Student: What is the target, and where does the nanobody sit on it?

Tutor: It is a DUF3990 domain-containing protein from an uncultured Fibrobacter species, possibly just one domain of it. The site spans a helix and nearby strands and loops, with hydrophobic side chains amid charged ones. Every structure and binding effect we discuss is computed, not measured.

Student: The target sequence is MGERSLILYHGTDSKILTPDLTKCNAYRDFGRAFYLSYNKGLARNWAEKKNRTQAKVNGYGLVLNNVEDGCLKIKRFKADEKWAKFVYENRTKEGYVRPDYDIVIGPIADNTLQDWFNKLDEEGLSFSAIAPKIRYEKFKDNQFAFCSSRAIKLLKWVACQ

The starting nanobody is QVQLQESGGGLVQAGDSLRLSCTTSGSISDLAVMGWFRQAPGEEREFGASIFRSGRTVYADSVKGRFTISRDNAKNTVYLQMNSLKAEDTAVYYCAADDFDFVSPRSEYEYWGQGTQVTVSS

Computed backbone of the complex, before any changes:
């Protein structure tokens, strides 16, 4: 069986040969992490939203055998109440401590998520009720949050476009 | 939807061997990984062994050298051969599987069996 690998993409305004978690925002869907996607178009879209004239899409190779061989803690979410609650905690709860995951994989939350979180807080909506409302419908691809240095070490920069 | 059915558990003496089987309801070739986890009373479920679609195997340190995971694609079955059993191997053994290629031994697998009891008396 041949070596299996894949390319993940990160859209931003610069070339990033070596991702640095200390430069990542803590209040993202899955917390502080380096966010990647299989979908190059999604990465381009996020890069353009950040800086249209300097938008860049970094590509990173990942050899799946290295993921299979590691002791990485990988959490995968579906677009359900557990995902919605996790996004809520990471984005809104000051002092929230995420479980010690190395990689979190799951749906992308929509820009309107704060309105729904406000309604949850004030009107007693359940996470099961808001989960379908906060899912980003334009791109239903999973995002890959690389949360730890040992997870990031598996990424090998291959291109910037 | 994948369904998993374990069999082969039972009571054995320390030093004995035992083989567990796990049959899938669908084609085993559609699964990226199958594995065995175990849970002793009062403890959290822990990883034992996995076999990936490629045939690559990974083992927890506590069972490496004593346990062997294997599969028979024609029978849609994964096996766990357990040799040199110890009292500390006493647990409920769960078969698990995932059809998503991006997994590691510590991933939360999508599909789980009901479990089969293995008891090792000294």
């Amino acid at each position: 069986m041949g070596e299996r690998s894949l390319i993940l993409y990160h859209g931003t305004d610069s070339k990033i040969l070596t991702p640095d978690l200390t430069k990542c925002n803590a209040y993202r869907d899955f917390g502080r992490a380096f966010y990647l996607s299989y979908n190059k178009g999604l990465a381009r879209n996020w890069a353009e939203k950040k800086n249209r004239t300097q938008a860049k899409v970094n590509g990173y190779g990942l050899v799946l055998n290295n993921v299979e061989d590691g002791c990485l803690k990988i959490k995968r979410f579906k677009a359900d109440e557990k995902w919605a609650k996790f996004v809520y905690e990471n984005r809104t709860k000051e002092g929230y401590v995420r479980p010690d995951y190395d990689i979190v994989i799951g749906p992308i939350a929509d820009n309107t998520l704060q309105d729904w979180f406000n309604k949850l807080d004030e009107e007693g909506l359940s996470f099961s009720a808001i989960a379908p409302k906060i899912r980003y419908e334009k791109f239903k691809d999973n995002q890959f949050a690389f949360c730890s240095s040992r997870a990031i070490k598996l990424l090998k920069w291959v291109a910037c476009q | 939807q994948v369904q998993l059915q374990e069999s082969g558990g039972g009571l054995v003496q320390a030093g004995d061997s035992l083989r567990l089987s796990c049959t899938t309801s669908g084609s085993i070739s559609d699964l990226a990984v199958m594995g065995w986890f175990r849970q002793a009373p009062g403890e959290e479920r822990e990883f034992g062994a996995s076999i990936f679609r490629s045939g690559r195997t990974v083992y927890a340190d506590s069972v490496k050298g004593r346990f062997t995971i294997s599969r028979d694609n024609a029978k849609n079955t994964v096996y766990l051969q357990m040799n040199s059993l110890k009292a500390e191997d006493t647990a409920v053994y769960y078969c698990a599987a995932d059809d998503f290629d991006f997994v590691s031994p510590r991933s939360e697998y999508e599909y789980w069996g009901q479990g089969t009891q293995v008891t090792v008396s000294s």

Numbering each chain sequentially, without an antibody scheme, what touches what?

Tutor: In the binder's CDR3, Phe102 lies against a hydrophobic target patch that includes Leu62, Val67, Ile74 and Phe144. Binder Asp98, Glu108 and Glu110 form salt bridges with target Arg76, Lys75 and Lys78, respectively. From CDR2, Phe52 and Arg56 meet the target helix at Glu68 and Asp69. Each design is compared with the best so far, the reference.

Student: Is binding lost with R53F+S107F?

Tutor: Yes, predicted binding declines. Binder Arg53 and Ser107 only graze target Met1 and Ile74, and with both as phenylalanine there is no reliable pose. The rings may be too bulky, but the old contacts don't explain the loss.

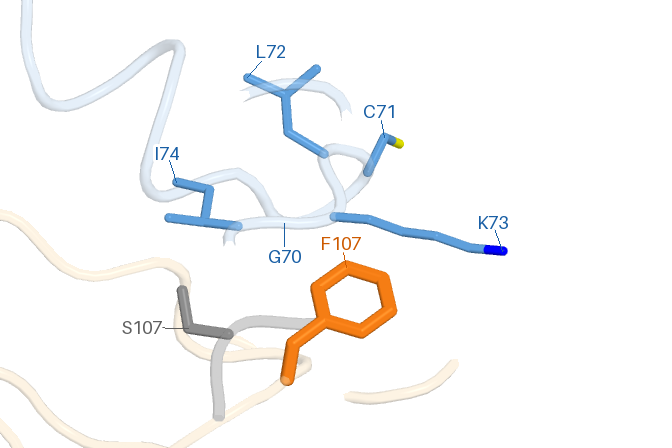
S107F near target Gly70 through Ile74, with the old side chain gray, the new one orange and target residues blue. Throughout, dashed lines are the polar contacts of just the one model drawn; the text follows the consensus of the predictions, so the two can differ.

Student: If the binder carried F100Y+F102T+E108P, would binding get stronger?

Tutor: No, it is predicted to weaken, with no dependable pose. Binder Phe100 rests on target Arg76 and Ile105, Phe102 covers the hydrophobic patch, and Glu108 pairs with Lys75. Threonine offers less hydrophobic surface, and proline removes a charge and constrains the loop, so several causes are plausible.

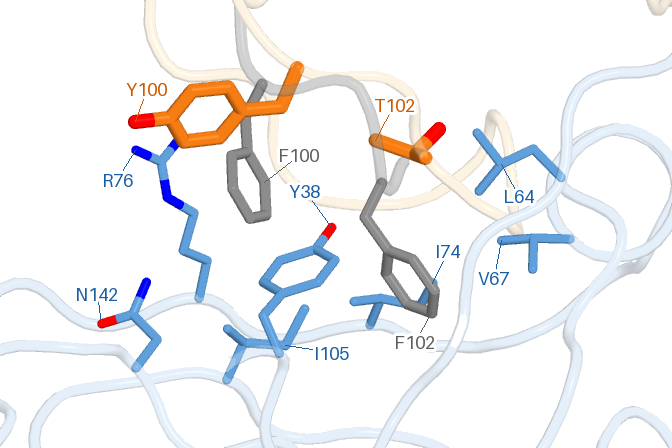
F102T and F100Y laid onto the earlier pose, near target Val67, Ile74, Arg76 and Ile105.

Student: Does F52Y+R56F+V58N weaken or strengthen the grip?

Tutor: It weakens the modelled grip, leaving the placement uncertain. Binder Phe52 lies against target Glu68, Arg56 pairs with Asp69, and Val58 brushes both. Phenylalanine cannot form that salt bridge, a likely cost, though it isn't isolated here.

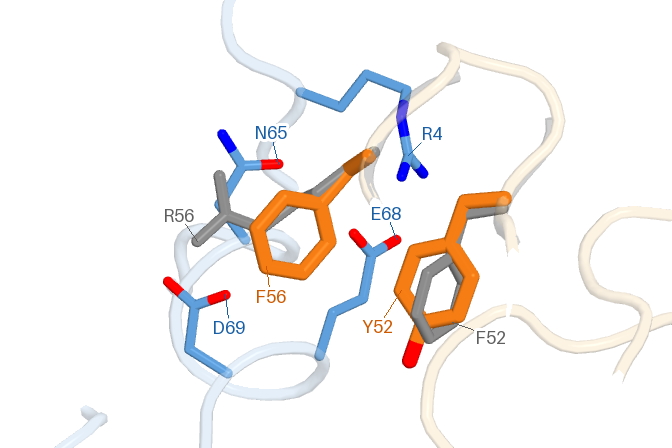
R56F and F52Y laid onto the earlier pose, near target Glu68 and Asp69.

Student: Is binding lost with R56S+F100G?

Tutor: Yes, computed binding falls, and no convincing pose emerges. Serine gives up the charge facing target Asp69, while glycine removes the ring against Arg76 and Ile105. Either could matter.

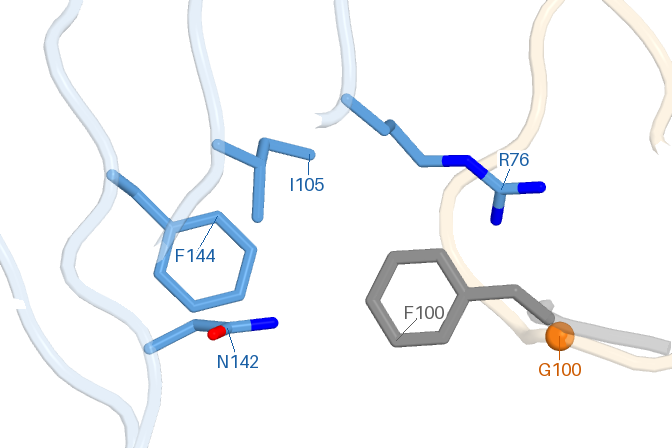
F100G near target Arg76, Ile105 and Phe144.

Student: Would S107T make binding stronger?

Tutor: Yes, it is predicted to get stronger. Serine hardly reaches target Ile74, whereas threonine packs against it, probably because the added methyl group fills a small gap. This becomes the reference. In it, binder Arg56 also pairs with target Glu68, and binder Glu110 with target Arg76.

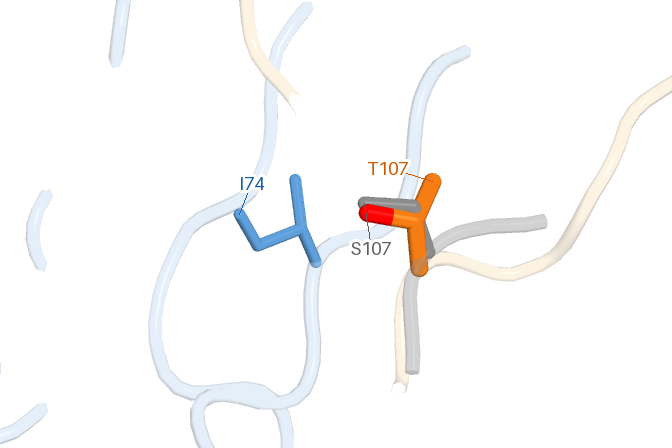
S107T beside target Ile74.

Student: Does F52Y alone weaken or strengthen the grip?

Tutor: Neither, the predicted grip is essentially unchanged. Both rings lie against target Glu68, and the hydroxyl finds no new partner. Binder Arg106 picks up contact with target Leu72, to no evident benefit. The reference keeps Phe52.

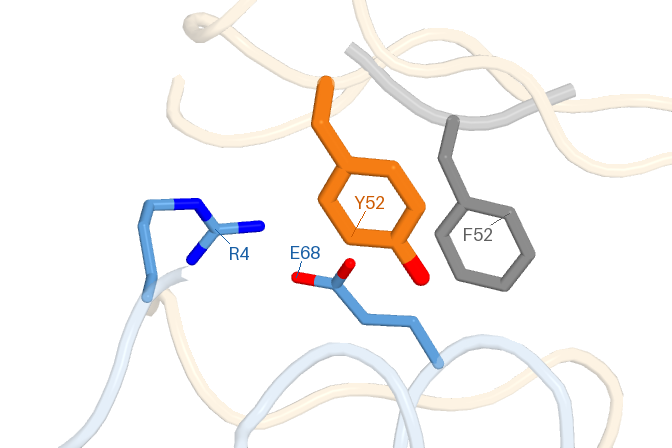
F52Y near target Arg4 and Glu68.

Student: Is binding lost with R106D+E108W?

Tutor: Yes, predicted binding drops sharply, without a trustworthy pose. Binder Arg106 lies along target Cys71 and Lys73. Aspartate might seem a better neighbour for lysine, but it is too short to offer the same packing. Tryptophan also forfeits the salt bridge to target Lys75, so the blame can't be divided.

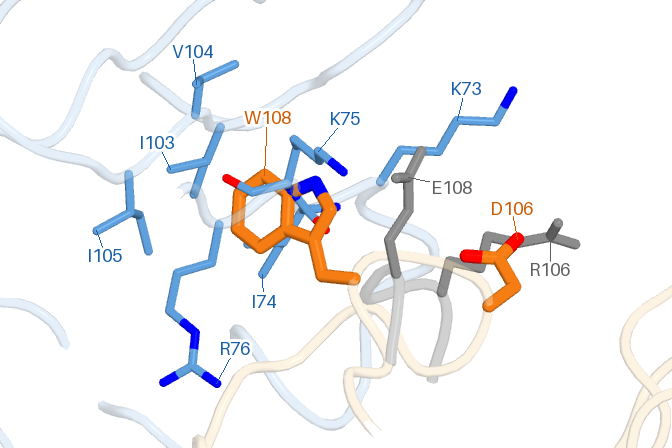
E108W and R106D laid onto the earlier pose, near target Lys73, Ile74 and Lys75.

Student: If the binder carried E108K, would binding get stronger?

Tutor: No, it is expected to become much weaker, with no settled pose. This lone substitution puts a positive charge where glutamate pairs with target Lys75. Attraction presumably turns into repulsion, and the proline and tryptophan designs lose that same pairing.

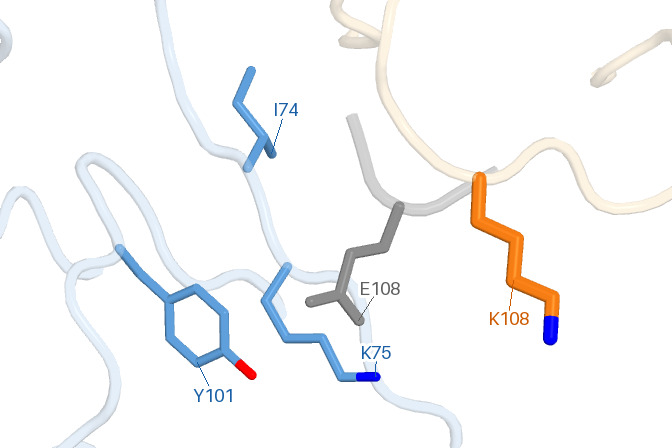
E108K near target Ile74, Lys75 and Tyr101.

Student: Does F52R+R56K+F100Y weaken or strengthen the grip?

Tutor: It greatly weakens the modelled grip, and the pose is unreliable. Arginine replaces the ring against target Glu68, lysine keeps the charge facing Glu68 and Asp69, and tyrosine brings a hydroxyl toward the Arg76 and Ile105 surface. Both designs with binder Tyr100 fare poorly, but neither isolates it.

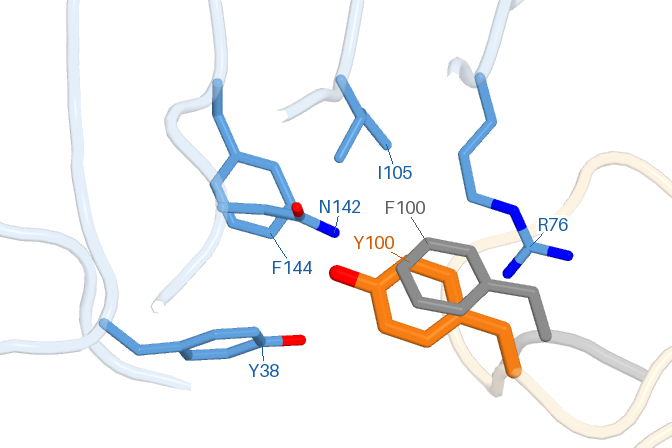
F100Y near target Tyr38, Arg76, Ile105 and Phe144.

Student: Is binding lost with S104T?

Tutor: Yes, predicted binding declines. Binder Ser104 hydrogen-bonds to the backbone of target Leu72, while threonine loses that bond and leans on Ile74. Binder Phe102 loses target Ile74, Arg106 loses Cys71, and Glu110 loses Arg76. New packing by binder Phe100, Asp101 and Pro105 doesn't compensate. The extra methyl seems to nudge the loop out of place.

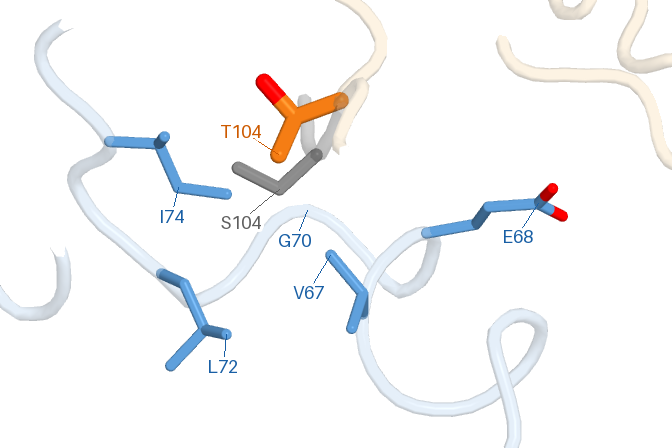
S104T near target Val67, Leu72 and Ile74.

Student: Would R56Y+T107S+E110D make binding stronger?

Tutor: No, computed binding is far weaker, with no credible pose. Tyrosine removes the charge facing target Glu68 and Asp69, serine gives back the methyl against Ile74, and aspartate shortens the reach toward Arg76 and Lys78. All could contribute.

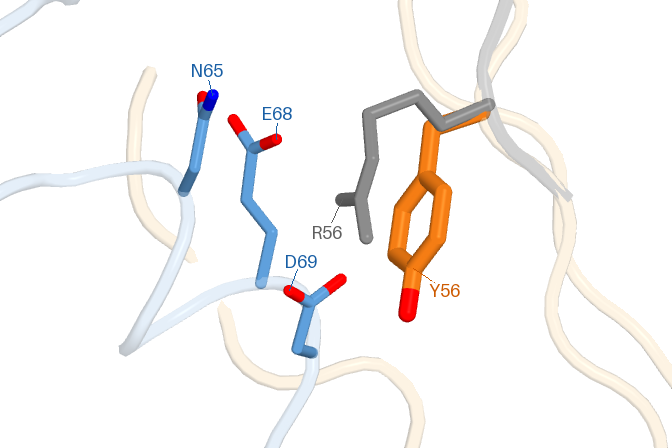
R56Y laid onto the earlier pose, near target Asn65, Glu68 and Asp69.

Student: Does F102D+V103F+T107D weaken or strengthen the grip?

Tutor: It weakens the predicted grip severely, leaving the binder's position unresolved. The aspartates bring charge to the hydrophobic patch and to target Ile74, where shedding water is probably costly. Phenylalanine adds bulk where binder Val103 only skims target Val67, Glu68 and Ile74.

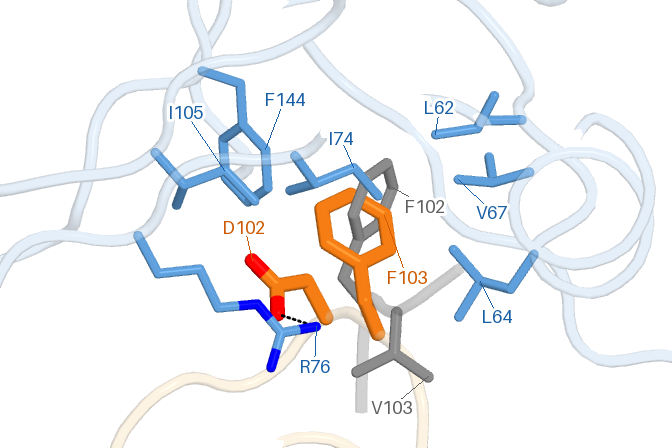
F102D and V103F near target Leu62, Val67, Ile74 and Phe144.

Student: Is binding lost with R56Y alone?

Tutor: Yes, predicted binding falls steeply, and no firm pose remains. Tyrosine cannot replace the salt bridges to target Glu68 and Asp69. Together with the phenylalanine and serine designs, this suggests binder position 56 needs positive charge.

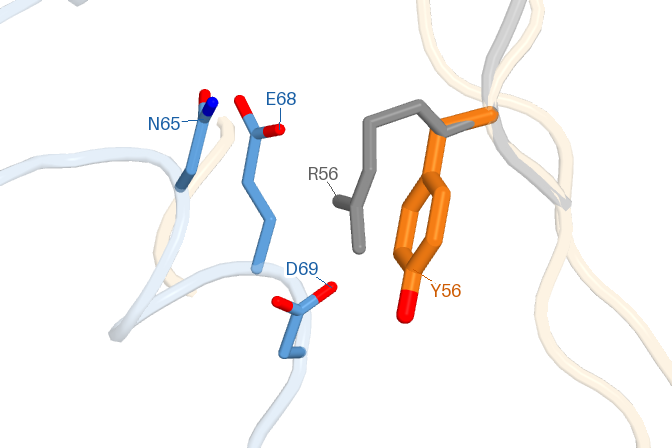
R56Y on the earlier pose, beside target Asn65, Glu68 and Asp69.

Student: If the binder carried S104T+E110D, would binding get stronger?

Tutor: No, it is expected to weaken greatly, with the pose in doubt. Threonine alone already costs the hydrogen bond to target Leu72. The larger drop here suggests that aspartate adds harm, perhaps by falling short of target Arg76 and Lys78.

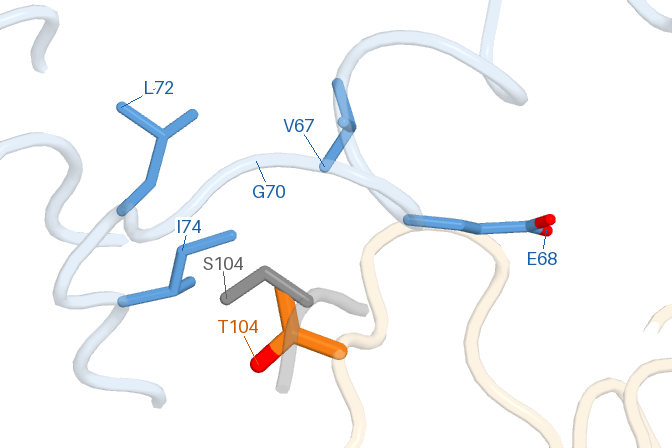
S104T beside target Val67, Gly70, Leu72 and Ile74.

Student: Does A32Y+F52Y+R56K weaken or strengthen the grip?

Tutor: It strengthens the modelled grip. In CDR1, Ala32 has no lasting target contact, but tyrosine hydrogen-bonds to target Arg4 and Glu68. Binder Tyr52 still lies on Glu68. Binder Lys56 keeps both salt bridges and adds a hydrogen bond to target Asn65, despite nearing the like charge of Arg4. F52Y alone is neutral, which points toward the other two without separating them. All three enter the reference.

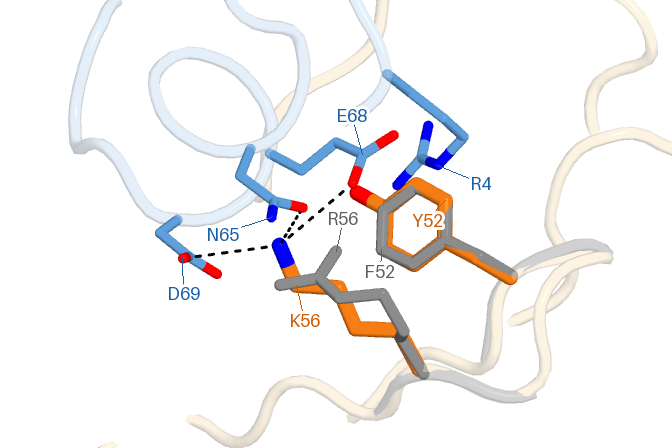
R56K and F52Y, with the old binder laid onto the new pose, near target Arg4, Asn65, Glu68 and Asp69.

Student: Is binding lost with D101S+T107E?

Tutor: Yes, computed binding declines heavily, with no clear pose. Binder Asp101 hydrogen-bonds to target Tyr38 in the reference, and serine may not reach. Glutamate puts charge against target Ile74, as aspartate does in an earlier design, though neither acid appears alone.

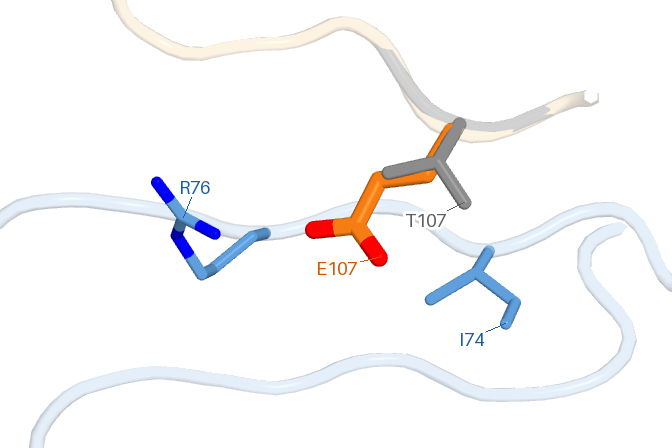
T107E laid onto the earlier pose, near target Ile74 and Arg76.

Student: Would Y32E make binding stronger?

Tutor: No, it is predicted to weaken. The hydrogen bonds to target Arg4 and Glu68 disappear, and glutamate finds no stable partner. It is shorter than tyrosine and may be repelled by Glu68. This supports a contribution from binder Tyr32 itself.

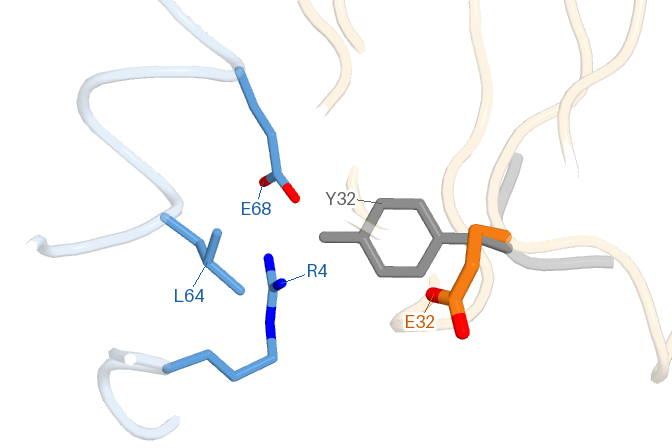
Y32E near target Arg4, Leu64 and Glu68.

Student: Does D30S+F102L weaken or strengthen the grip?

Tutor: It strengthens the predicted grip and becomes the reference. Binder position 30 makes no persistent target contact either way. Leucine keeps target Leu62, Val67 and Phe144, gains Leu6, and lets go of Ile74, Ile103 and Ile105. Its branched shape may fit the patch better, but removing the charge of Asp30 could also help, and neither substitution is isolated.

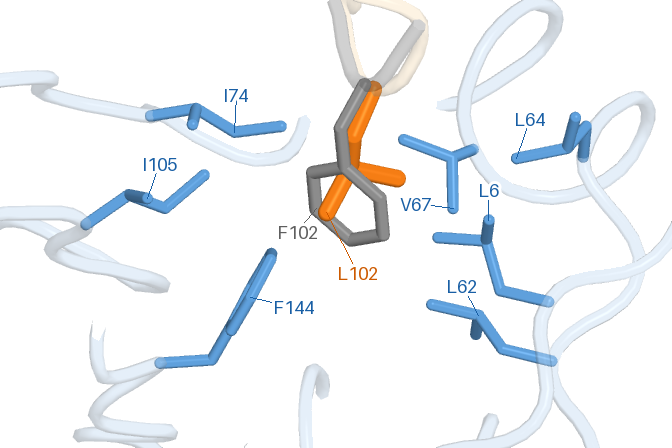
F102L among target Leu6, Leu62, Val67, Ile74 and Phe144.

Student: Which design is best overall?

Tutor: That last one, carrying D30S+A32Y+F52Y+R56K+F102L+S107T. Its predicted binding is far better than the start's, and its modelled interface is confident.

Its sequence is QVQLQESGGGLVQAGDSLRLSCTTSGSISSLYVMGWFRQAPGEEREFGASIYRSGKTVYADSVKGRFTISRDNAKNTVYLQMNSLKAEDTAVYYCAADDFDLVSPRTEYEYWGQGTQVTVSS

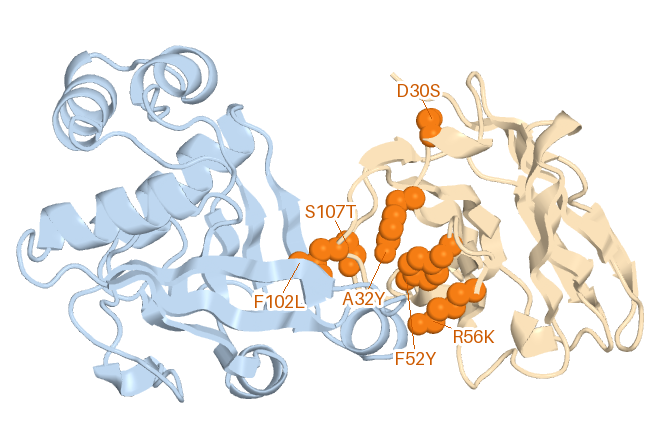
The final complex, with the target pale blue, the binder pale orange and side chains that differ from the start as orange spheres.

Student: So what does this target want from a binder?

Tutor: The predictions favor a hydrophobic centre in CDR3, with leucine or phenylalanine at 102 on the patch around target Leu62, Val67 and Phe144, and Phe100 against target Arg76 and Ile105. Nearby, size matters: serine at binder 104 for the backbone of target Leu72, and threonine at 107 for target Ile74.

Around that centre, they favor complementary charges. Binder Glu108 faces target Lys75, binder Asp98 and Glu110 face Arg76, with Glu110 also reaching Lys78, and lysine or arginine at binder 56 faces Glu68 and Asp69. Tyrosine at binder 32 links target Arg4 and Glu68, while either phenylalanine or tyrosine serves at 52. The best design also keeps binder Asp101 on target Tyr38 and binder Arg106 along Cys71 and Lys73.

Single substitutions argue against lysine at binder 108, tyrosine at 56, threonine at 104 and glutamate at 32. With less certainty, since they appear only in combinations, the predictions also disfavor polar residues at 102, acids or a large ring at 107, and a shorter acid at 110.